# Nanobody recognition of an archaeal Trm112 family protein

The target is a Trm112 family protein from a Thermoproteota archaeon.

Target sequence: MVDLRRRLLDVLACPACHHHPLKLEVHFEEEVEWSGQRPTRPLCERYCALNGGPLPEDPEICVECMRRDVVAGSLVCERCGRRYGISEGVPDLLIS

Starting nanobody, numbered sequentially along the chain: EVQLVESGGGQVETGGSLRLSCQASGSTSSIEATAWFRQRPGKEREFVATILSKYGITTYGSSVKGRFTISRDNAKSTVYLQMNSLKPEDTAVYYCYALSYYDNSWGQGTQVTVSS

Predicted complex (target, then binder):
């Protein structure tokens, strides 16, 4: 199975305060082979987690995004300051 | 390729409830997340809720705080949006969105109208 893809940030919100987007801090990532069709438009709808901002004008950057899986890191909500760990490619977004 | 079909929209009075369904077909095992967005009259499309395929982790937009619940039935390849305590401002076209390994897909939308 795959580790965390940056594209998931496009559809994530802070589980506590519901702020979007969550910011990504990458501690360790792996390169993976991309065998999908080259995109003719950006793969995300609202937020580019690779650039940390607006969707790219050139969708070729999405090929590079899909070749880089996040194994360890953090998701950070800049509104409330909460941090959610990413371990073995799985974000811990549960609030206990 | 993933195809999405929404259903369950309709008209309901303020305070009422509706459950939307989003049935996926095609390469459904490639879906990494399923989300609901909505477009209110005169507004841009806004995020409502997401469920991740792995572990069933859910997240919600601030506008639906505590009133909506996203869930899934993997045997039916279906994701649900339970909408409670509906308000007139929830009137919108609700769209299902799937983020898959290769692509993303939108459904056709289903109209929800909440009358005062």
């Amino acid at each position: 199975m795959v580790d965390l893809r940056r594209r998931l940030l496009d559809v994530l919100a802070c589980p506590a305060c519901h702020h979007h987007p969550l910011k990504l801090e990458v501690h360790f990532e792996e390169e993976v082979e991309w065998s999908g069709q080259r995109p003719t438009r950006p793969l995300c709808e609202r937020y580019c987690a690779l650039n940390g901002g607006p969707l790219p004008e050139d969708p070729e950057i999405c090929v590079e995004c899909m070749r880089r899986d996040v194994v360890a890191g953090s998701l950070v909500c800049e509104r409330c300051g909460r941090r959610y760990g990413i371990s073995e490619g799985v974000p811990d977004l549960l609030i206990s | 390729e993933v195809q999405l079909v929404e259903s369950g929209g309709g008209q309901v009075e303020t305070g009422g409830s509706l459950r939307l369904s989003c049935q996926a077909s095609g390469s459904t095992s490639s879906i990494e997340a399923t989300a609901w967005f909505r477009q209110r009259p005169g507004k841009e499309r806004e995020f409502v809720a997401t469920i991740l395929s792995k572990y069933g982790i859910t997240t919600y937009g601030s506008s639906v705080k505590g009133r909506f619940t996203i869930s899934r039935d993997n045997a039916k390849s279906t994701v649900y949006l339970q909408m409670n305590s509906l308000k007139p401002e929830d009137t919108a076209v609700y769209y299902c969105y799937a983020l898959s390994y290769y692509d993303n897909s939108w459904g056709q939308g289903t109209q929800v109208t909440v009358s005062s």

All structures here are computed, so every effect on binding is a prediction rather than a measurement.

## 1. Edits at positions 32, 53, 99 and 100

With Glu32→Asp, Ser53→Ile, Leu99→Phe and Ser100→Leu, predicted binding is essentially unchanged. In CDR3, Phe99 keeps leucine's packing on target Arg7 and Leu8 and also reaches Arg5, while the shorter Asp32 in CDR1 lets go of that arginine. Position 100 bonds to target Arg7 through its backbone, which either side chain allows, and position 53 has no steady contact. Gains and losses may cancel. The starting nanobody remains the parent, the best design so far.

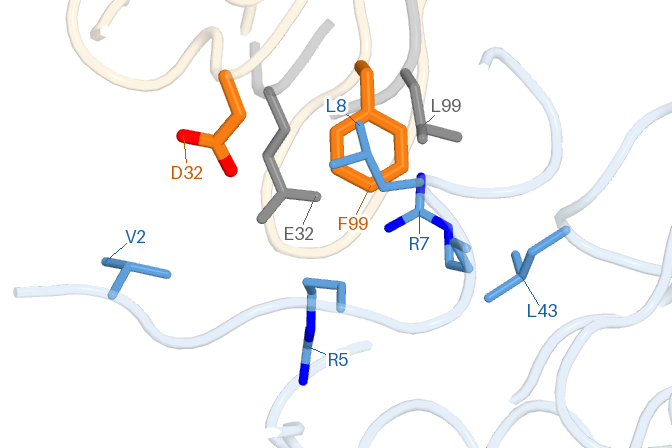
Leu99→Phe and Glu32→Asp near target Arg5, Arg7 and Leu8, with old side chains gray, new ones orange and target residues blue. The close-ups each come from a single predicted structure, whose polar contacts are dashed; the text counts only contacts that most of the models share.

## 2. Edits at positions 32, 50 and 101

Glu32→Asp, Thr50→Asn and Tyr101→Phe together are predicted to destabilize the complex greatly. Asp32 now forms a salt bridge with target Arg5, but Asn50 in CDR2 lacks threonine's hydrogen bond to the backbone of target Val11, and Phe101 in CDR3 no longer packs on target Val2. The new charge pair apparently cannot repay these losses.

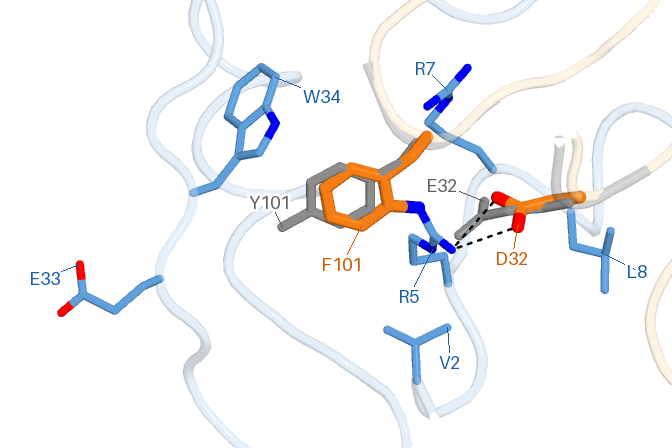
Tyr101→Phe and Glu32→Asp with target Val2, Arg5 and Arg7.

## 3. Edits at positions 50 and 100

Predicted binding is reduced by Thr50→Ile and Ser100→Gly. Gly100 preserves the backbone bond to target Arg7. Ile50 still packs on target Val11 but has no hydroxyl to offer its backbone. Nearby, binder Phe47 loses Val11 and binder Thr59 loses its bond to target Ala13. Threonine probably suits this site because it supplies both a small nonpolar surface and a hydrogen bond.

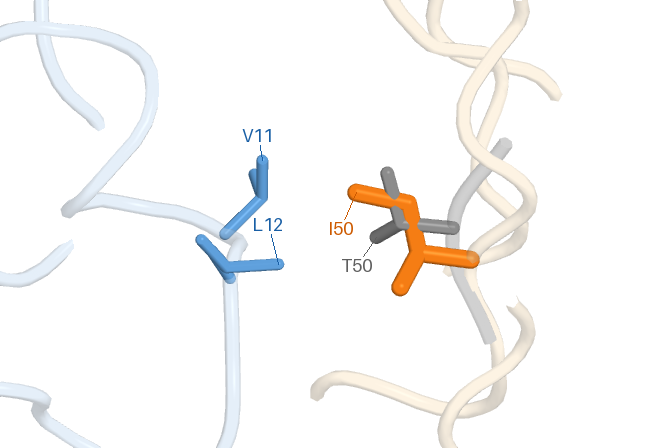
Thr50→Ile beside target Val11 and Leu12.

## 4. Edits at positions 57, 97 and 101

The combination of Ile57→Pro, Tyr97→Arg and Tyr101→Phe is predicted to destabilize the complex. Pro57 in CDR2 retains packing on target Leu93. Arg97 in CDR3 trades packing on target Val11 and Glu45 for a salt bridge to Asp10 and a bond to the Leu43 backbone. Phe101 shifts from target Val2, Arg5 and Arg7 to Trp34, and framework residues Tyr60 and Trp106 lose their hydrogen bonds to the target. The new polar contacts seem to come at the expense of the overall fit.

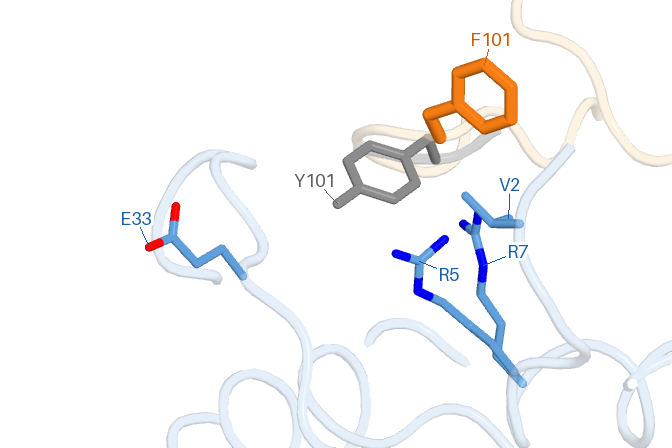
Tyr101→Phe with target Val2, Arg5, Arg7 and Glu33.

## 5. Edits at positions 52, 97 and 102

Leu52→Ile, Tyr97→His and Tyr102→Phe leave predicted binding about the same. Ile52 gives up leucine's packing on target Leu8 and only grazes Leu12, and the smaller His97 scarcely reaches target Glu45. In exchange, Phe102 settles on target Gly36 and binder Phe37 picks up Glu45, which may compensate. The parent stays.

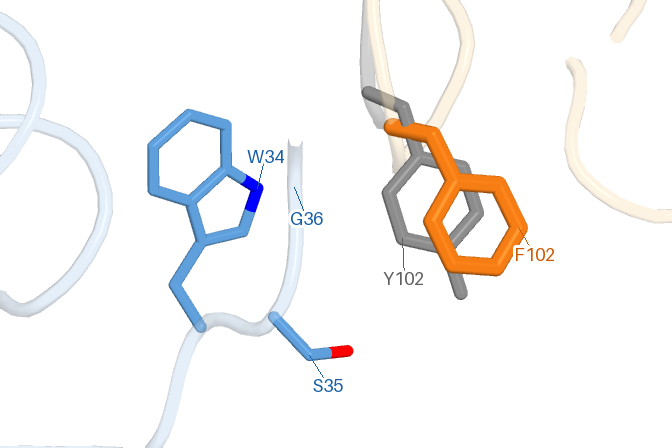
Tyr102→Phe beside target Trp34, Ser35 and Gly36.

## 6. Edits at positions 55, 99 and 104

After Tyr55→Asp, Leu99→Tyr and Asn104→His, predicted binding is sharply reduced. Asp55 in CDR2 abandons target Val90, a nonpolar partner poorly suited to a short carboxylate. Tyr99 extends its packing to target Arg5, while His104 replaces a bond to the target Leu43 backbone with packing there and a bond to Arg7. Losing Val90 may contribute, but the contacts do not explain so large a decline.

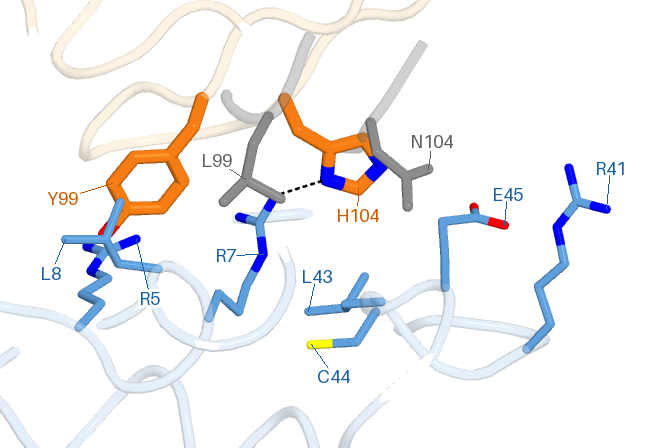
Leu99→Tyr and Asn104→His among target Arg5, Arg7, Leu8 and Leu43.

## 7. Edits at positions 32, 35, 59 and 104

Glu32→Leu, Ala35→Trp, Thr59→Trp and Asn104→Tyr are predicted to destabilize the complex severely. No reliable binding geometry emerges, so only the old contacts offer clues. Binder Ala35 lies just within reach of target Val11, and binder Thr59 packs and bonds against target Ala13. Tryptophans may overcrowd these sites, although no edit can be blamed individually.

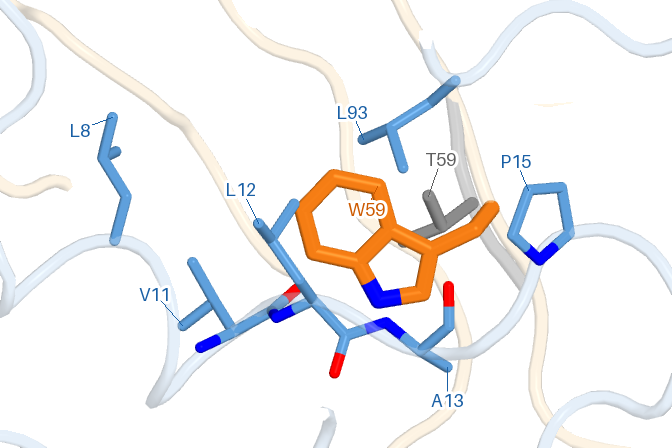
Thr59→Trp laid onto the parent's pose, near target Val11, Ala13, Pro15 and Leu93.

## 8. Edits at positions 54 and 102

Predicted binding is effectively unchanged with Lys54→Thr and Tyr102→Val. Lys54 only brushes target Val2 and Val90, and threonine has no lasting contact. Val102, like tyrosine, skims target Arg7, Trp34 and Gly36. Both positions appear peripheral in this parent, which is retained.

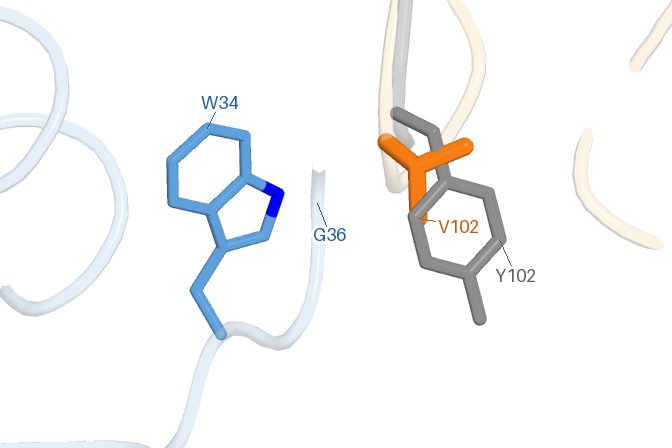
Tyr102→Val beside target Trp34 and Gly36.

## 9. Edits at positions 33, 52 and 55

Ala33→Ser, Leu52→Pro and Tyr55→Ala bring a steep reduction in predicted binding. The variant cannot be placed on the target with confidence. In the parent, Leu52 covers target Leu8 and Leu12, Tyr55 covers target Val90, and Ala33 lightly meets target Leu8 and Val11. The edits plausibly strip away hydrophobic packing, and proline may also distort CDR2.

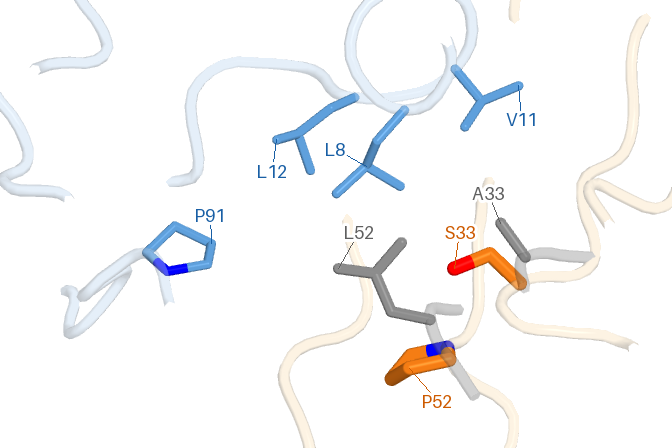
Leu52→Pro and Ala33→Ser with target Leu8, Val11, Leu12 and Pro91.

## 10. Edits at positions 32, 57, 100 and 101

A design carrying Glu32→Leu, Ile57→Pro, Ser100→Gly and Tyr101→Arg has virtually unchanged predicted binding. Leu32, Pro57 and Gly100 preserve their predecessors' contacts with target Arg5, Leu93 and Arg7, respectively. Arg101 gains a salt bridge to target Asp69 but lies close to the positive Arg5, so attraction and repulsion may offset each other. Binder Thr59 and Tyr60 also lose hydrogen bonds. None of these edits is kept.

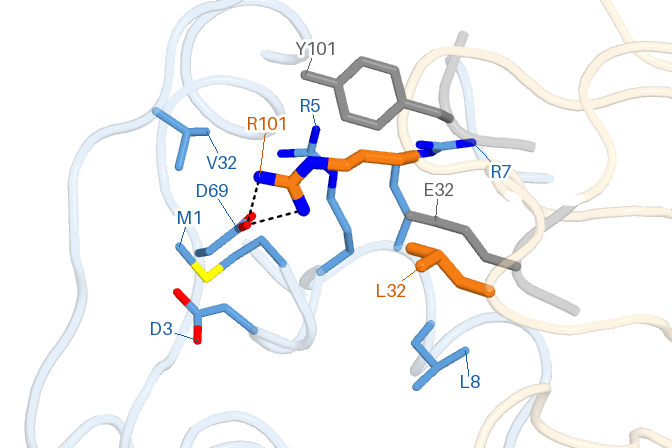
Tyr101→Arg and Glu32→Leu near target Arg5, Arg7 and Asp69.

## 11. Edits at positions 50, 101, 102 and 104

Thr50→Ile, Tyr101→Ala, Tyr102→Ile and Asn104→Lys are predicted to be strongly destabilizing. Without a dependable model of the complex, the reasons are tentative. Ile50 cannot reproduce threonine's bond to target Val11, Ala101 removes the ring that rests on target Val2 and Arg5, and Lys104 brings positive charge toward target Arg7.

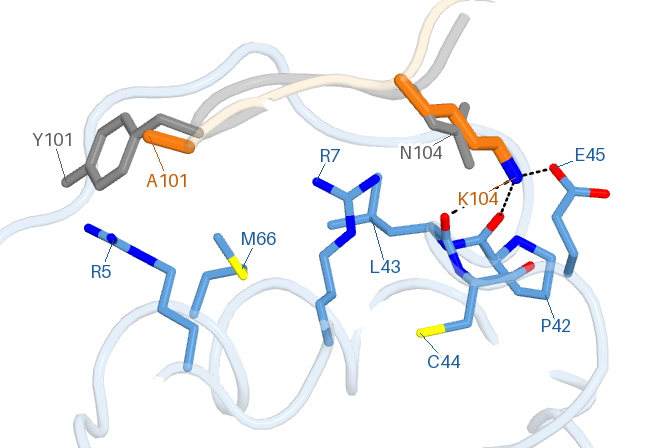
Asn104→Lys and Tyr101→Ala with target Arg5, Arg7, Leu43 and Glu45.

## 12. Edits at positions 32, 55 and 100

With Glu32→Leu, Tyr55→Lys and Ser100→Leu, predicted binding is improved. Leu32 packs on target Val2 as well as Arg5, whose long hydrocarbon stem can accept a nonpolar neighbor. Lys55 makes only glancing contact with target Val90, and Leu100 keeps the backbone bond to target Arg7. The unedited binder Tyr102 now packs on target Trp34 and Met66 and bonds to the Glu33 backbone, suggesting a better seated CDR3. The edits share the credit, and this design becomes the parent.

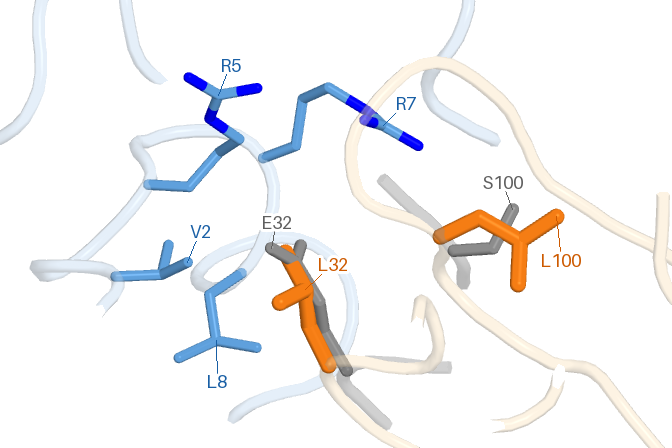
Glu32→Leu and Ser100→Leu near target Val2, Arg5, Arg7 and Leu8.

## 13. Edits at positions 99 and 103

Leu99→Glu and Asp103→Val greatly reduce predicted binding. Glu99 makes a salt bridge with target Arg7, but it also places a charge against the hydrophobic Leu8, where shedding water is likely to be costly. Val103 loses the backbone bond that Asp103 makes to target Arg7 in this parent. Either change could outweigh the charge pair.

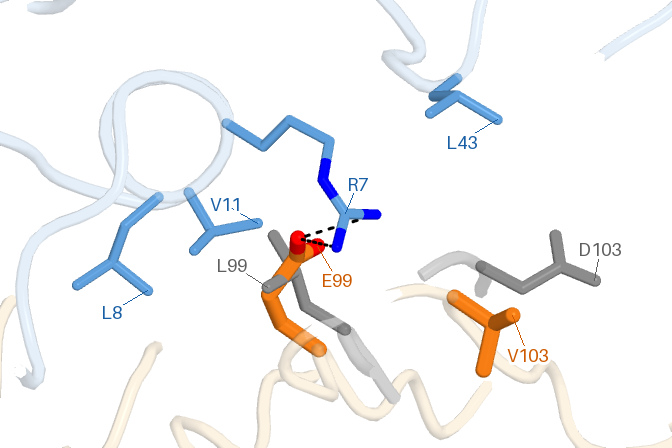
Leu99→Glu and Asp103→Val with target Arg7, Leu8, Val11 and Leu43.

## 14. Edits at positions 55 and 101

The pair Lys55→Val and Tyr101→Trp is predicted to stabilize the complex. Val55 restores packing on target Val90. Trp101 gives up tyrosine's additional hydrogen bond to target Arg5 but keeps the packing on Val2 and Arg5 and the backbone bonds to Arg5 and Arg7. Its broader ring and the nonpolar valine may bury more surface, even though binder Leu52 loses target Leu8. Both edits pass into the new parent.

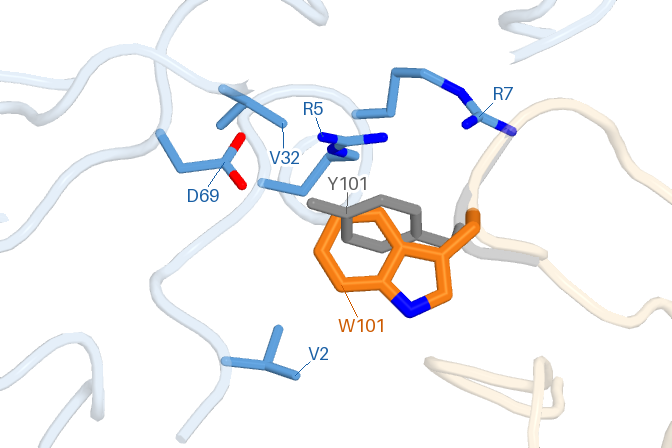
Tyr101→Trp among target Val2, Arg5, Arg7 and Asp69.

## 15. Edits at positions 32, 55, 99 and 101

Predicted binding is much reduced when Leu99→Phe accompanies the reversions Leu32→Glu, Val55→Tyr and Trp101→Tyr. Glu32 has only a faint hold on target Arg5, where leucine packs, and binder Lys54 loses a bond to the target Val2 backbone. The other three edited positions keep their partners, so the contacts explain little of the drop. The result is consistent with the reversions undoing earlier gains.

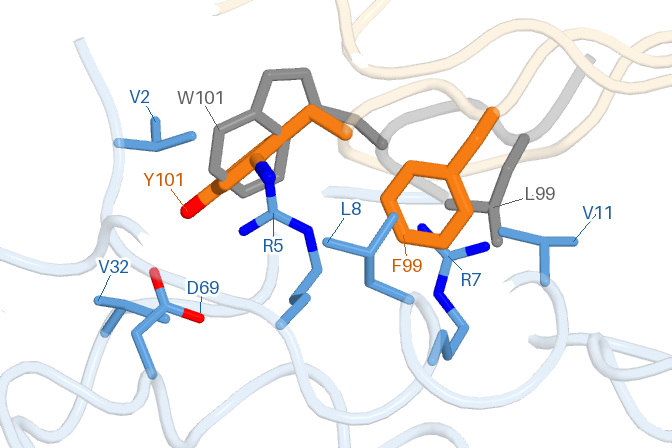
Trp101→Tyr and Leu99→Phe with target Val2, Arg5, Arg7, Leu8 and Val11.

## 16. Edits at positions 55, 57, 99 and 104

Val55→Lys, Ile57→Pro, Leu99→Ile and Asn104→Phe improve predicted binding. Ile99, branched closer to its backbone, reaches Val11 in addition to Arg7 and Leu8 on the target helix. Phe104 replaces hydrogen bonds to target Arg41 and Leu43 with packing on both. In CDR2, Lys55 holds target Val90, Pro57 adds target Pro91 to Leu93, and the unedited Lys54 gains a salt bridge with target Asp3. Wider nonpolar contact is a likely explanation, and all four edits are carried forward.

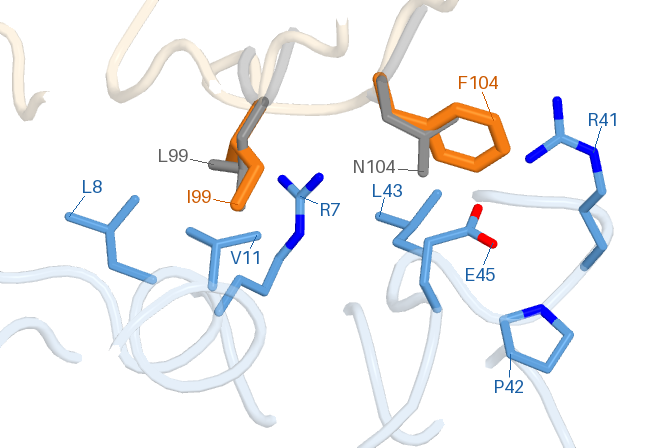
Asn104→Phe and Leu99→Ile with target Arg7, Leu8, Val11, Arg41 and Leu43.

## 17. Edits at positions 99 and 104

Reverting with Ile99→Leu and Phe104→Asn is predicted to destabilize the complex substantially. Leu99 packs only on target Arg7, and Asn104 regains its bond to the target Leu43 backbone but loses the ring's packing. Binder Ala35 and Leu52 also lose hydrophobic contacts. Because Lys55 and Pro57 remain, this comparison shows that Ile99 and Phe104 matter as a pair, without separating their contributions.

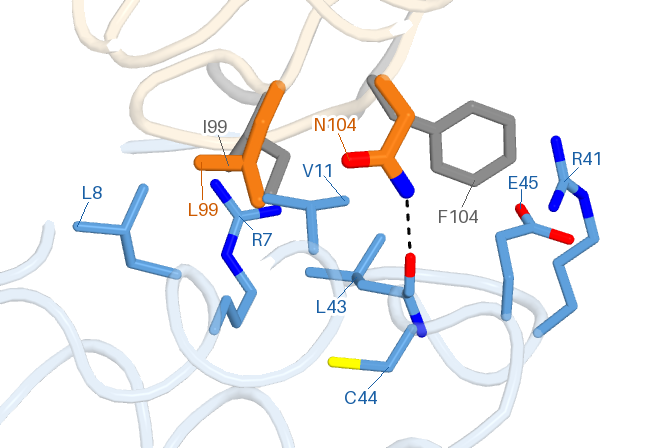
Phe104→Asn and Ile99→Leu with target Arg7, Leu8, Val11, Arg41 and Leu43.

## 18. Edits at positions 50, 100 and 101

Thr50→Pro, Leu100→Tyr and Trp101→Arg leave predicted binding far lower. No trustworthy pose is obtained. Proline removes the hydroxyl that bonds to target Val11 and may disturb the binder's strand, while the other edits alter the segment that bonds to target Arg5 and Arg7. Arg101 is tolerated in design 10, which makes Pro50 a reasonable suspect, though the background differs.

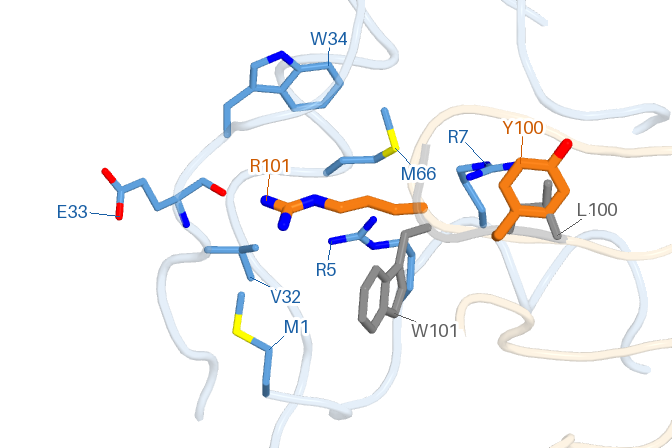
Trp101→Arg and Leu100→Tyr laid onto the parent's pose, near target Arg5, Arg7, Trp34 and Met66.

## What this target wants from a binder

Design 16 is the best overall, with a confidently modeled interface and greatly improved predicted binding over the start. It carries Glu32→Leu, Tyr55→Lys, Ile57→Pro, Leu99→Ile, Ser100→Leu, Tyr101→Trp and Asn104→Phe.

Final sequence: EVQLVESGGGQVETGGSLRLSCQASGSTSSILATAWFRQRPGKEREFVATILSKKGPTTYGSSVKGRFTISRDNAKSTVYLQMNSLKPEDTAVYYCYAILWYDFSWGQGTQVTVSS

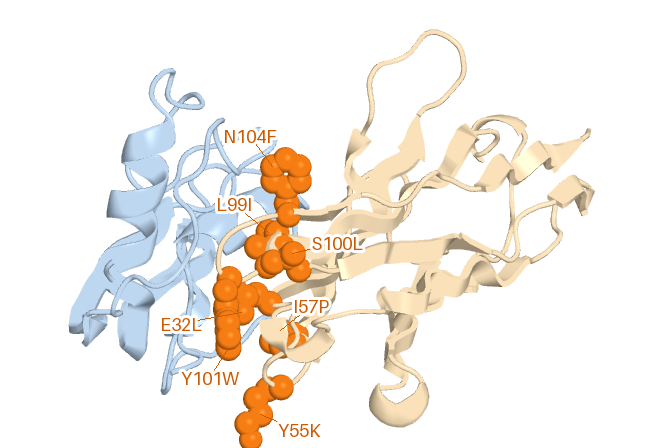
The final complex, with the target pale blue, the binder pale orange and side chains that differ from the start shown as orange spheres.

The predictions favor a close, largely nonpolar fit around the target helix bearing Arg7, Leu8 and Val11. Binder Ala35, Phe37, Phe47, Thr50, Tyr97 and Ile99 surround Val11, with Leu52 on Leu8 and Leu12. Thr50 also bonds to the target backbone, and every design that replaces it fares worse, although always alongside other edits.

In CDR3, the favored pairing is a branched aliphatic residue, Ile99, with Phe104 against target Arg41 and Leu43. Binder positions 100, 101 and 103 hold target Arg7 through backbone bonds, with several side chains tolerated at 100 and a large aromatic preferred at 101. At the edges, the favored designs place Leu32 on target Arg5, valine or lysine at 55 on target Val90, and Pro57 on target Pro91 and Leu93.

The predictions argue against bulky residues at binder positions 35 and 59, proline at 50 or 52, and carboxylates at 55 or 99, though each appears only in combination. They also discourage trading packing or backbone hydrogen bonds for a salt bridge, despite the target's inviting arginines.